How can a small protein cover greasy side chains that lie among polar groups and exposed backbone? That is the problem posed by this loop-rich site on a high-potential iron-sulfur protein from Betaproteobacteria. All structures and outcomes here are computed predictions, unverified by measurement.

Target sequence: MQTSRRQFMIVAASLASSAALLSKESQAAEMLSESDPTAQTLGYKENATKVDKAKFPKYQAGEACDNCSLYQGKAGAANGPCPIYAGKLVAAKGWCNAYVKKA

Starting 78-residue minibinder: SSYMEVEADNSTFKFAGNFDEREIEKIIKKGFELLEENKDEPAGVFRFKLDDKEYVLVRLYDKDKGKVKFIAVKLPPQ

Computed backbone of the complex, before any changes:
Amino acid sequence: MQTSRRQFMIVAASLASSAALLSKESQAAEMLSESDPTAQTLGYKENATKVDKAKFPKYQAGEACDNCSLYQGKAGAANGPCPIYAGKLVAAKGWCNAYVKKA
Amino acid sequence: SSYMEVEADNSTFKFAGNFDEREIEKIIKKGFELLEENKDEPAGVFRFKLDDKEYVLVRLYDKDKGKVKFIAVKLPPQ
Repeated sequence: MQTSRRQFMIVAASLASSAALLSKESQAAEMLSESDPTAQTLGYKENATKVDKAKFPKYQAGEACDNCSLYQGKAGAANGPCPIYAGKLVAAKGWCNAYVKKA
Repeated sequence: SSYMEVEADNSTFKFAGNFDEREIEKIIKKGFELLEENKDEPAGVFRFKLDDKEYVLVRLYDKDKGKVKFIAVKLPPQ
């Protein structure tokens, strides 16, 4: 059913790129800025209650990074890493449009 | 935390975490399907299943530059 040529175009080039040196740019101490381009596109706020609901209508009260499936902070911590932002620290009480409720 | 980047057509895929070759190929295919189906949205967040694993794919589309960026993350098994 999906006999698209798109499936074959690109994989070889990708492996050459991953063979190049990947600099580990540790950002473990760096807080995500609300002005970061990806953060702005996803509507990230350090305080979830300040989310612009008109722009991000999926936001529901009670949603925050510390109850998001993607959040990698420890329970009770004020902030923690998020893979969406290359491991930068997001505020535990923040929110962005990539929010996924924990199961 | 490290990213692996893959350039595919007019898109860049950033894979956050460890992904094997089979996962990478399937996620790139999924990203192109999402371009076909949701071309009018400048940003999108898509949760989907491949085999028995769940993923999130964030699509960031800049219409002015004609470029698409994807960020792929695995959901924990739960």

The binder starts with its strands laid across the target's helical Thr38, Thr41 and Leu42 and loop residues including Leu70, Pro83, Ile84, Ala86, Ala98 and Val100. Every substitution is made in the binder, and each variant is compared with the current lead, initially the starting design.

Do Tyr3Phe, Lys26Arg and Arg47Lys compromise recognition of the target?

Result: No, predicted recognition improves, and this becomes the current lead. On strand 1, Tyr3 hydrogen-bonds to the backbone of target Pro83 and Ala86. Phe3 gives up those bonds but still rests against Ala86, so nonpolar contact may be enough here. The other substitutions preserve charge and make little or no contact, and none can be credited alone.

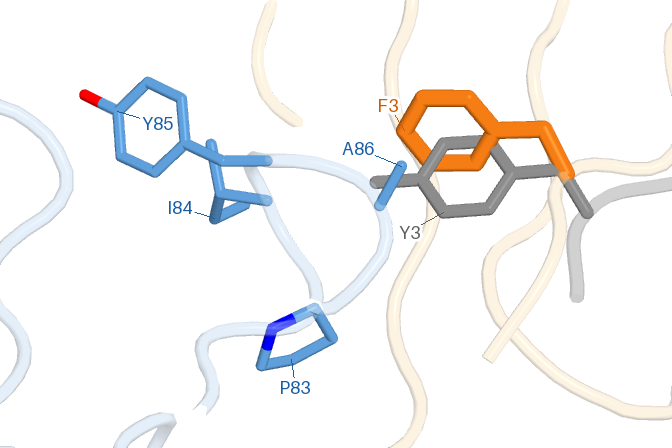
Tyr3Phe beside target Pro83, Ile84, Tyr85 and Ala86, with the old side chain gray, the new one orange and target residues blue. In every panel, a dashed line is a polar contact in that particular model; some don't hold up in repeat predictions, and the text doesn't count them.

Is the Phe3His, Leu60Met variant expected to bind worse?

Result: Yes, worse. The smaller, more polar His3 loses the contact with target Ala86. On strand 4, Met60 touches target Thr38 and Thr41, where leucine touches Thr41 and Leu42. Either change could be responsible.

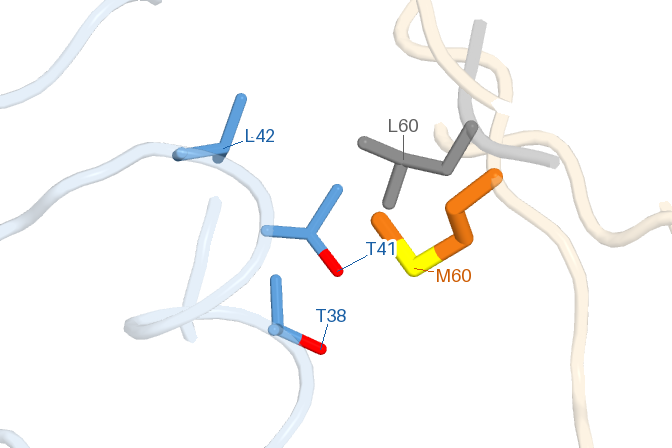
Leu60Met beside target Thr38, Thr41 and Leu42.

What do Ala43Ile and Arg59Phe do to the strength of the complex?

Result: They are predicted to strengthen it, and both are kept. Ala43, on strand 3, only grazes the target, whereas the larger isoleucine settles against target Thr41 and Leu42, a plausible source of the gain. Position 59 has no steady contact before or after. Binder Val56 also gains target Val100, while binder Val58 and Val73 lose target Leu42 and Ile84, respectively.

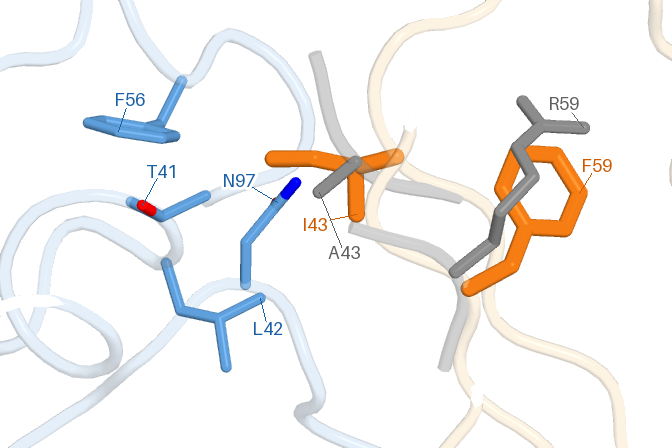
Ala43Ile and Arg59Phe with target Thr41, Leu42, Phe56 and Asn97.

Do Val45Thr, Leu60Glu and Val73Ala improve complementarity at the interface?

Result: No, predicted binding worsens greatly. Thr45 keeps valine's contact with target Ala98 and adds hydrogen bonds to target Asn97. However, Glu60 loses target Leu42, and Ala73, on strand 5, keeps target Pro83 but trades Leu70 for Ile84. The binder shifts, and its Ile43 also leaves Leu42. The new hydrogen bonds apparently cannot repay the lost cover over two leucines.

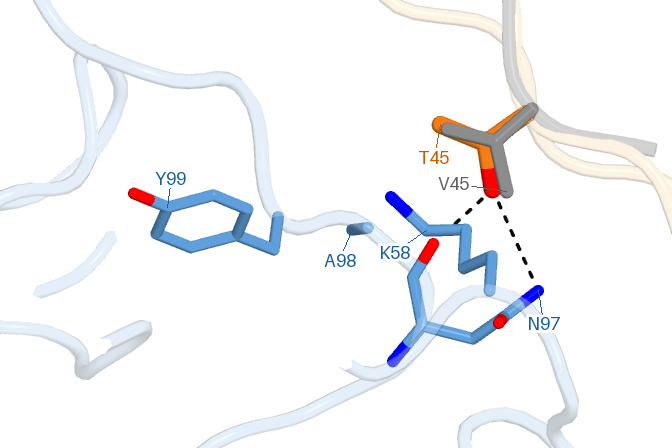
Val45Thr near target Lys58, Asn97, Ala98 and Tyr99, with the old binder laid onto the new pose.

Can the Val45Gln, Val56Ile variant out-bind the current lead?

Result: No, it is predicted to fall far short. In the lead, Val45 meets target Ala98, and Val56, on strand 4, meets target Leu70 and Val100. The variant has no reliable binding arrangement, so its contacts are unknown. Longer side chains may not fit where these valines sit.

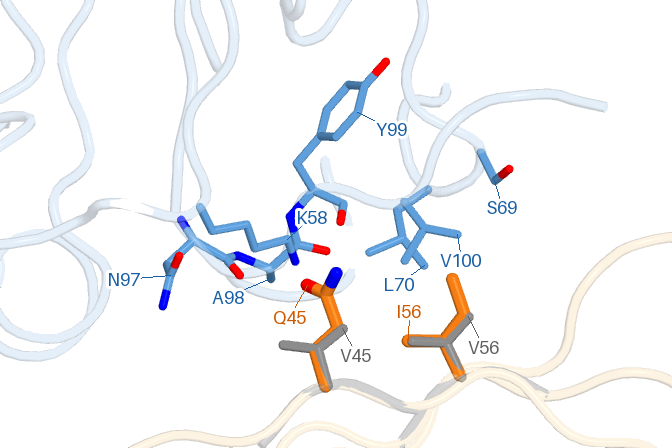
Val45Gln and Val56Ile laid onto the earlier pose, near target Ser69, Leu70, Ala98 and Val100.

What is the net effect on binding of Phe3Tyr, Ala16Leu and Val58Ile?

Result: A large predicted loss. Again the binder cannot be placed with confidence. In the lead, Phe3 lies against target Ala86, Ala16 on strand 2 lies against target Pro83, and Val58 brushes target Leu42, Ile84 and Ala98. All three replacements add bulk, so crowding is a possible cause.

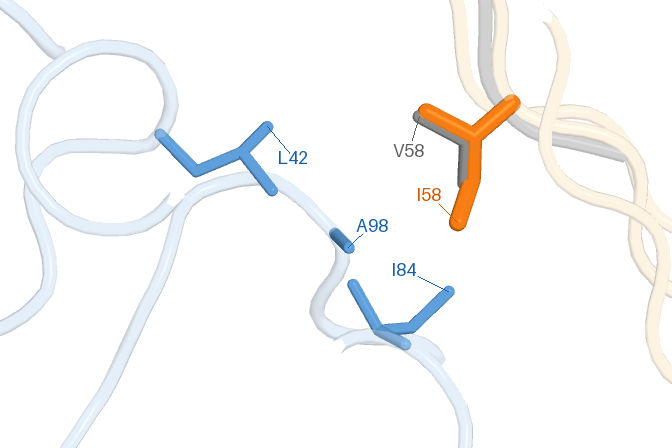
Val58Ile laid onto the earlier pose, near target Leu42, Ile84 and Ala98.

Do Leu60Met and Lys74Arg compromise recognition?

Result: No, modelled recognition improves, and the variant takes the lead. Met60 adds target Thr38 to leucine's contacts with Thr41 and Leu42, probably because its flexible chain reaches farther along the helix. Position 74 stays clear of the target, and binder Lys69 loses a hydrogen bond to target Thr38. The earlier loss with Met60 now points toward His3, although the lead has since changed.

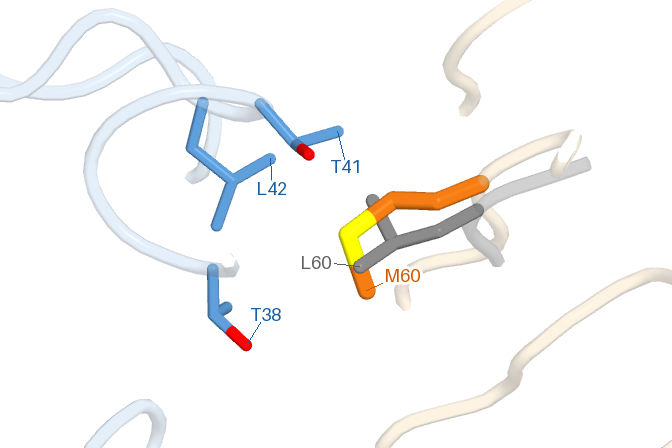
Leu60Met and the target helix residues Thr38, Thr41 and Leu42.

Is the Lys67Leu, Ala72Val variant likely to bind worse?

Result: Yes, predicted binding is worse. Both positions are on strand 5, and neither has a steady target contact before or after, so the contacts do not explain the loss.

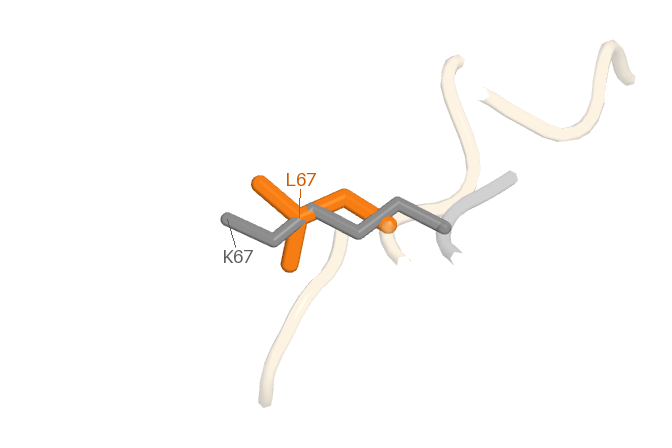
Lys67Leu, with no target residue close enough to draw.

What do Glu5Ile, Asp20Ser and Phe46Leu do to the strength of the complex?

Result: They are predicted to weaken it greatly. These positions, on strand 1, a loop and strand 3, have no steady target contact in either form. Yet the binder moves and its Ala16 leaves target Pro83, suggesting an indirect effect through the fold.

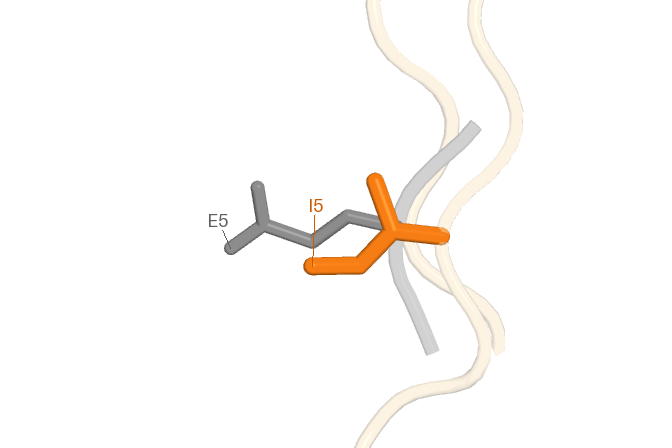
Glu5Ile, with no target residue within drawing range.

Do Asp20Ser and Glu21Asp improve complementarity?

Result: No, predicted binding is essentially unchanged, and the lead stays. Old and new residues, in a loop and the adjoining helix, lack steady target contacts. Ser20 is tolerated here, which makes Ile5 or Leu46 the likelier cause of the previous loss.

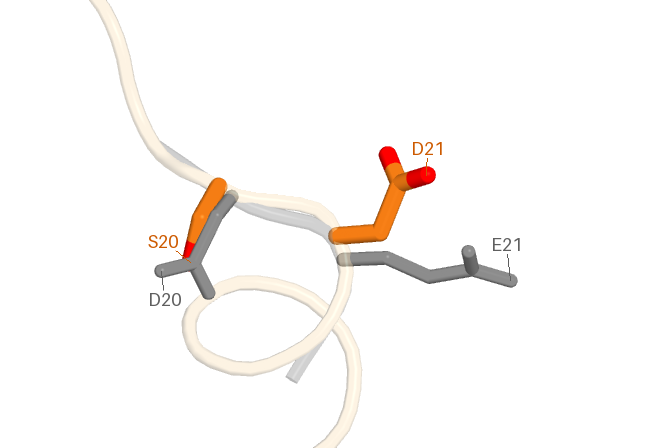
Asp20Ser and Glu21Asp, with no target residue nearby.

Can the Lys49Arg, Lys67Leu variant out-bind the current lead?

Result: No, the prediction is roughly a tie, and neither substitution is kept. The pose moves, but neither strand position engages the target before or after. Since Leu67 is tolerated here, suspicion for its earlier loss falls on Val72.

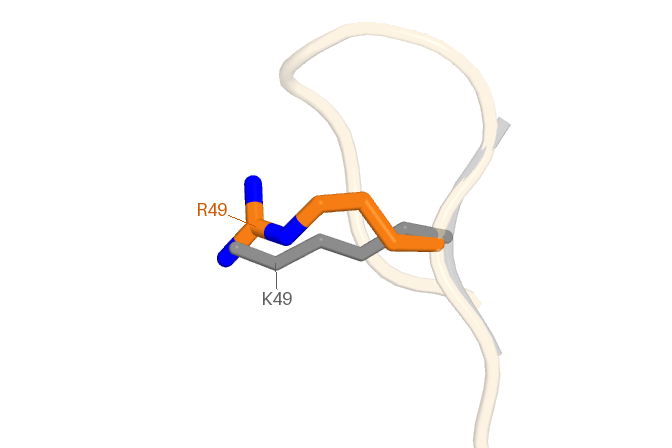
Lys49Arg, with no target residue close enough to show.

What is the net effect on binding of Ser2Leu, Phe3Tyr and Phe32Arg?

Result: A net loss is predicted. Tyr3 keeps the contact with target Ala86 and restores the backbone hydrogen bonds to target Pro83 and Ala86. Leu2 loses serine's faint contact with Ala86, and the pose changes. Arg32 replaces an aromatic helix residue away from the interface and could disturb the fold. The restored bonds are evidently not enough.

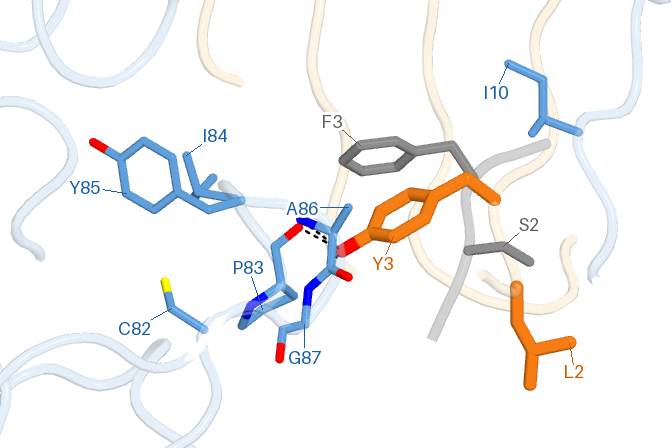
Phe3Tyr and Ser2Leu near target Pro83, Ala86 and Gly87, with the old binder laid onto the new pose.

Do Phe3His and Ala72Val compromise recognition?

Result: Yes, predicted recognition suffers badly. Histidine again fails to hold target Ala86, while position 72 still has no steady contact. The binder shifts and its Ile43 loses target Leu42. Each substitution has already appeared in a losing variant, so both may contribute.

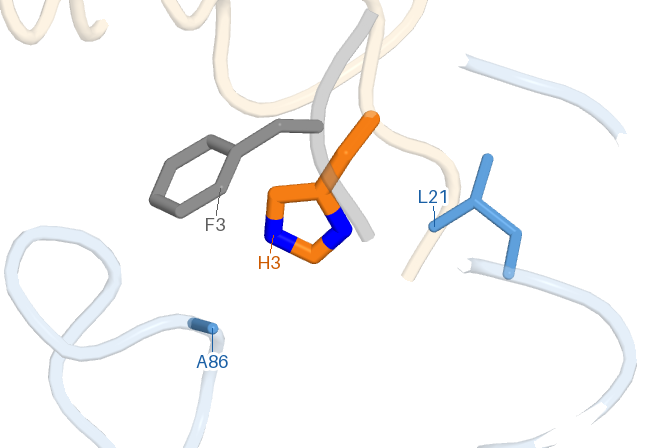
Phe3His near target Leu21 and Ala86, with the old binder laid onto the new pose.

Is the Phe3Tyr, Met60Leu variant expected to bind worse?

Result: Yes, far worse. In a shifted pose, Tyr3 stays against target Ala86 and hydrogen-bonds to the backbone of target Gly87. Leu60 keeps target Thr41 and Leu42 but gives up Thr38, to which binder Lys69 bonds again. Undoing both substitutions together supports Phe3 and Met60 as a pair, without separating their effects.

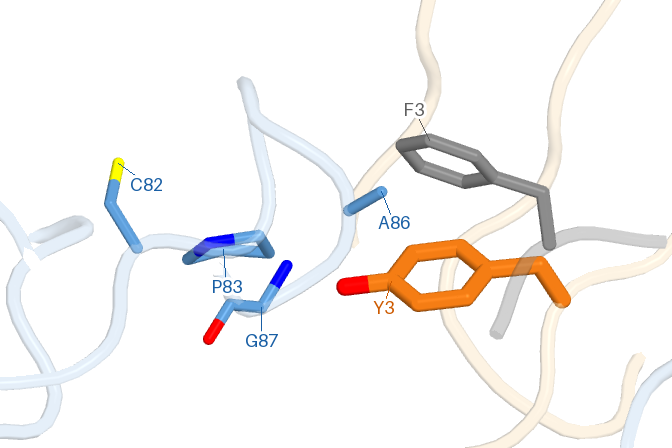
Phe3Tyr near target Cys82, Pro83, Ala86 and Gly87, with the old binder laid onto the new pose.

What do Leu35Phe, Glu37Lys and Lys69Glu do to the strength of the complex?

Result: They strengthen it in the model, and all three are carried forward. Helix positions 35 and 37 have no steady target contact, and Glu69, on strand 5, drops lysine's light touch on target Thr38. The binder resettles, bringing its Ile43 against target Asn97. The benefit may therefore be indirect.

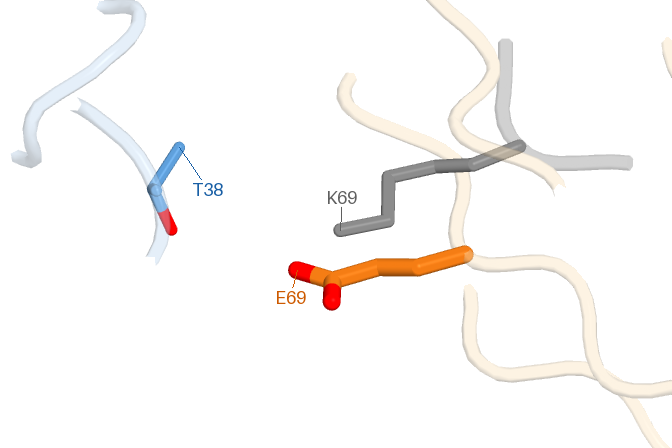
Lys69Glu near target Thr38.

Do Ala8Thr, Glu21Arg and Gln78Arg improve complementarity?

Result: No, computed binding stays about the same, and the lead is retained. The pose shifts, but positions 8 and 21 remain off the interface. At the binder's tail, Arg78 only skims target Ala103, as glutamine does.

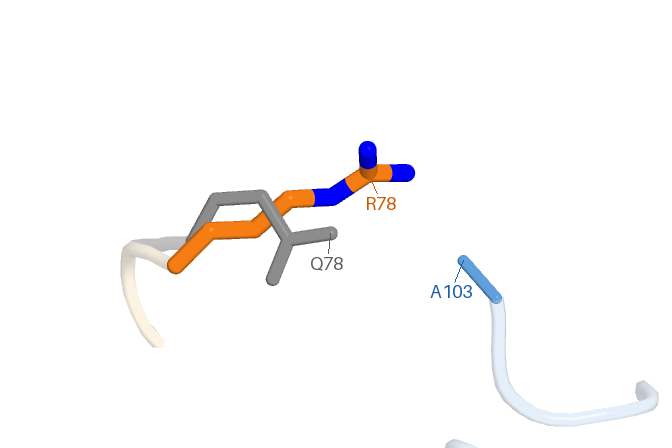
Gln78Arg near target Ala103.

Can the Ser1Asp, Glu7Ile, Ala16Ile variant out-bind the current lead?

Result: No, it is predicted to fall far short. Serine at position 1 grazes target Ala86 and Gly87, aspartate only Ala86. Ile7 gains a backbone hydrogen bond to target Met9, and Ile16 meets target Pro83 as alanine does. But the binder shifts and its Phe3 loses Ala86. Extra bulk at position 16 may pry this edge away, which would also fit the loss with Leu16.

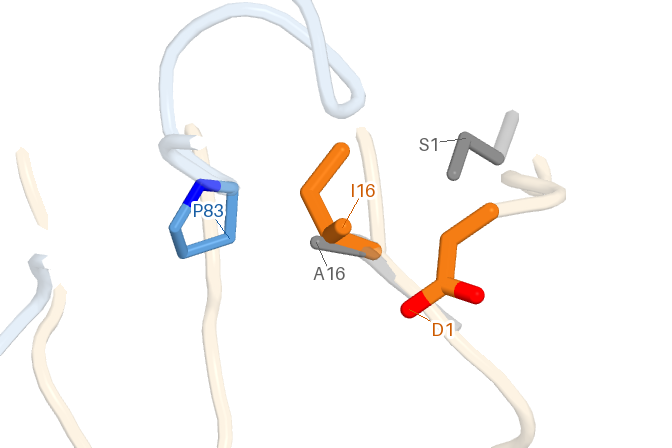
Ser1Asp and Ala16Ile with target Pro83, the old binder laid onto the new pose.

The best design overall carries Tyr3Phe, Lys26Arg, Leu35Phe, Glu37Lys, Ala43Ile, Arg47Lys, Arg59Phe, Leu60Met, Lys69Glu and Lys74Arg. It is predicted to bind far better than the starting design, with a confidently modelled interface.

Its sequence: SSFMEVEADNSTFKFAGNFDEREIERIIKKGFELFEKNKDEPIGVFKFKLDDKEYVLVFMYDKDKGKVEFIAVRLPPQ

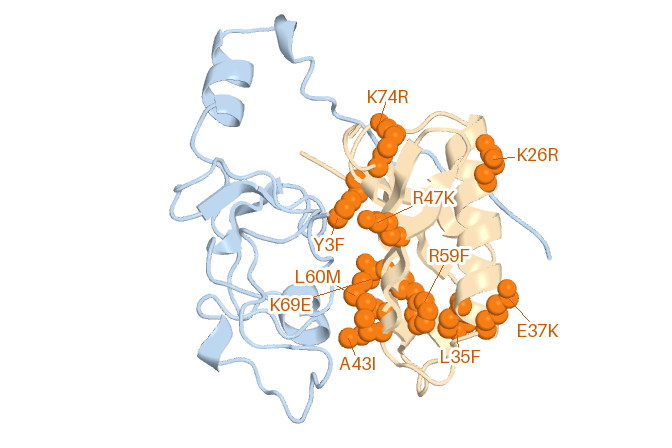
The whole final complex, with the target pale blue, the binder pale orange and side chains that differ from the start as orange spheres.

For this target, the predictions favor a nonpolar strand surface with carefully sized side chains, though no substitution is tested alone. The target's helix suits longer hydrophobic residues: binder Met60 across Thr38, Thr41 and Leu42, and binder Ile43 between Leu42 and loop residue Asn97. Target Ala86 suits binder Phe3, and target Pro83 suits the small binder Ala16. Compact aliphatic residues cover the other loops: binder Val45 on target Ala98, Val56 on target Leu70 and Val100, Ile71 on target Ile84, Val73 on target Leu70 and Pro83, and Leu75 on target Ser69.

The predictions argue against histidine or tyrosine at binder position 3, bulk at 16, polar residues at 45 and glutamate at 60. They also counsel caution with binder Phe32, Phe46 and Ala72, which may support the interface from behind. Above all, avoid trading nonpolar contact for hydrogen bonds: variants that gain such bonds here repeatedly lose predicted binding.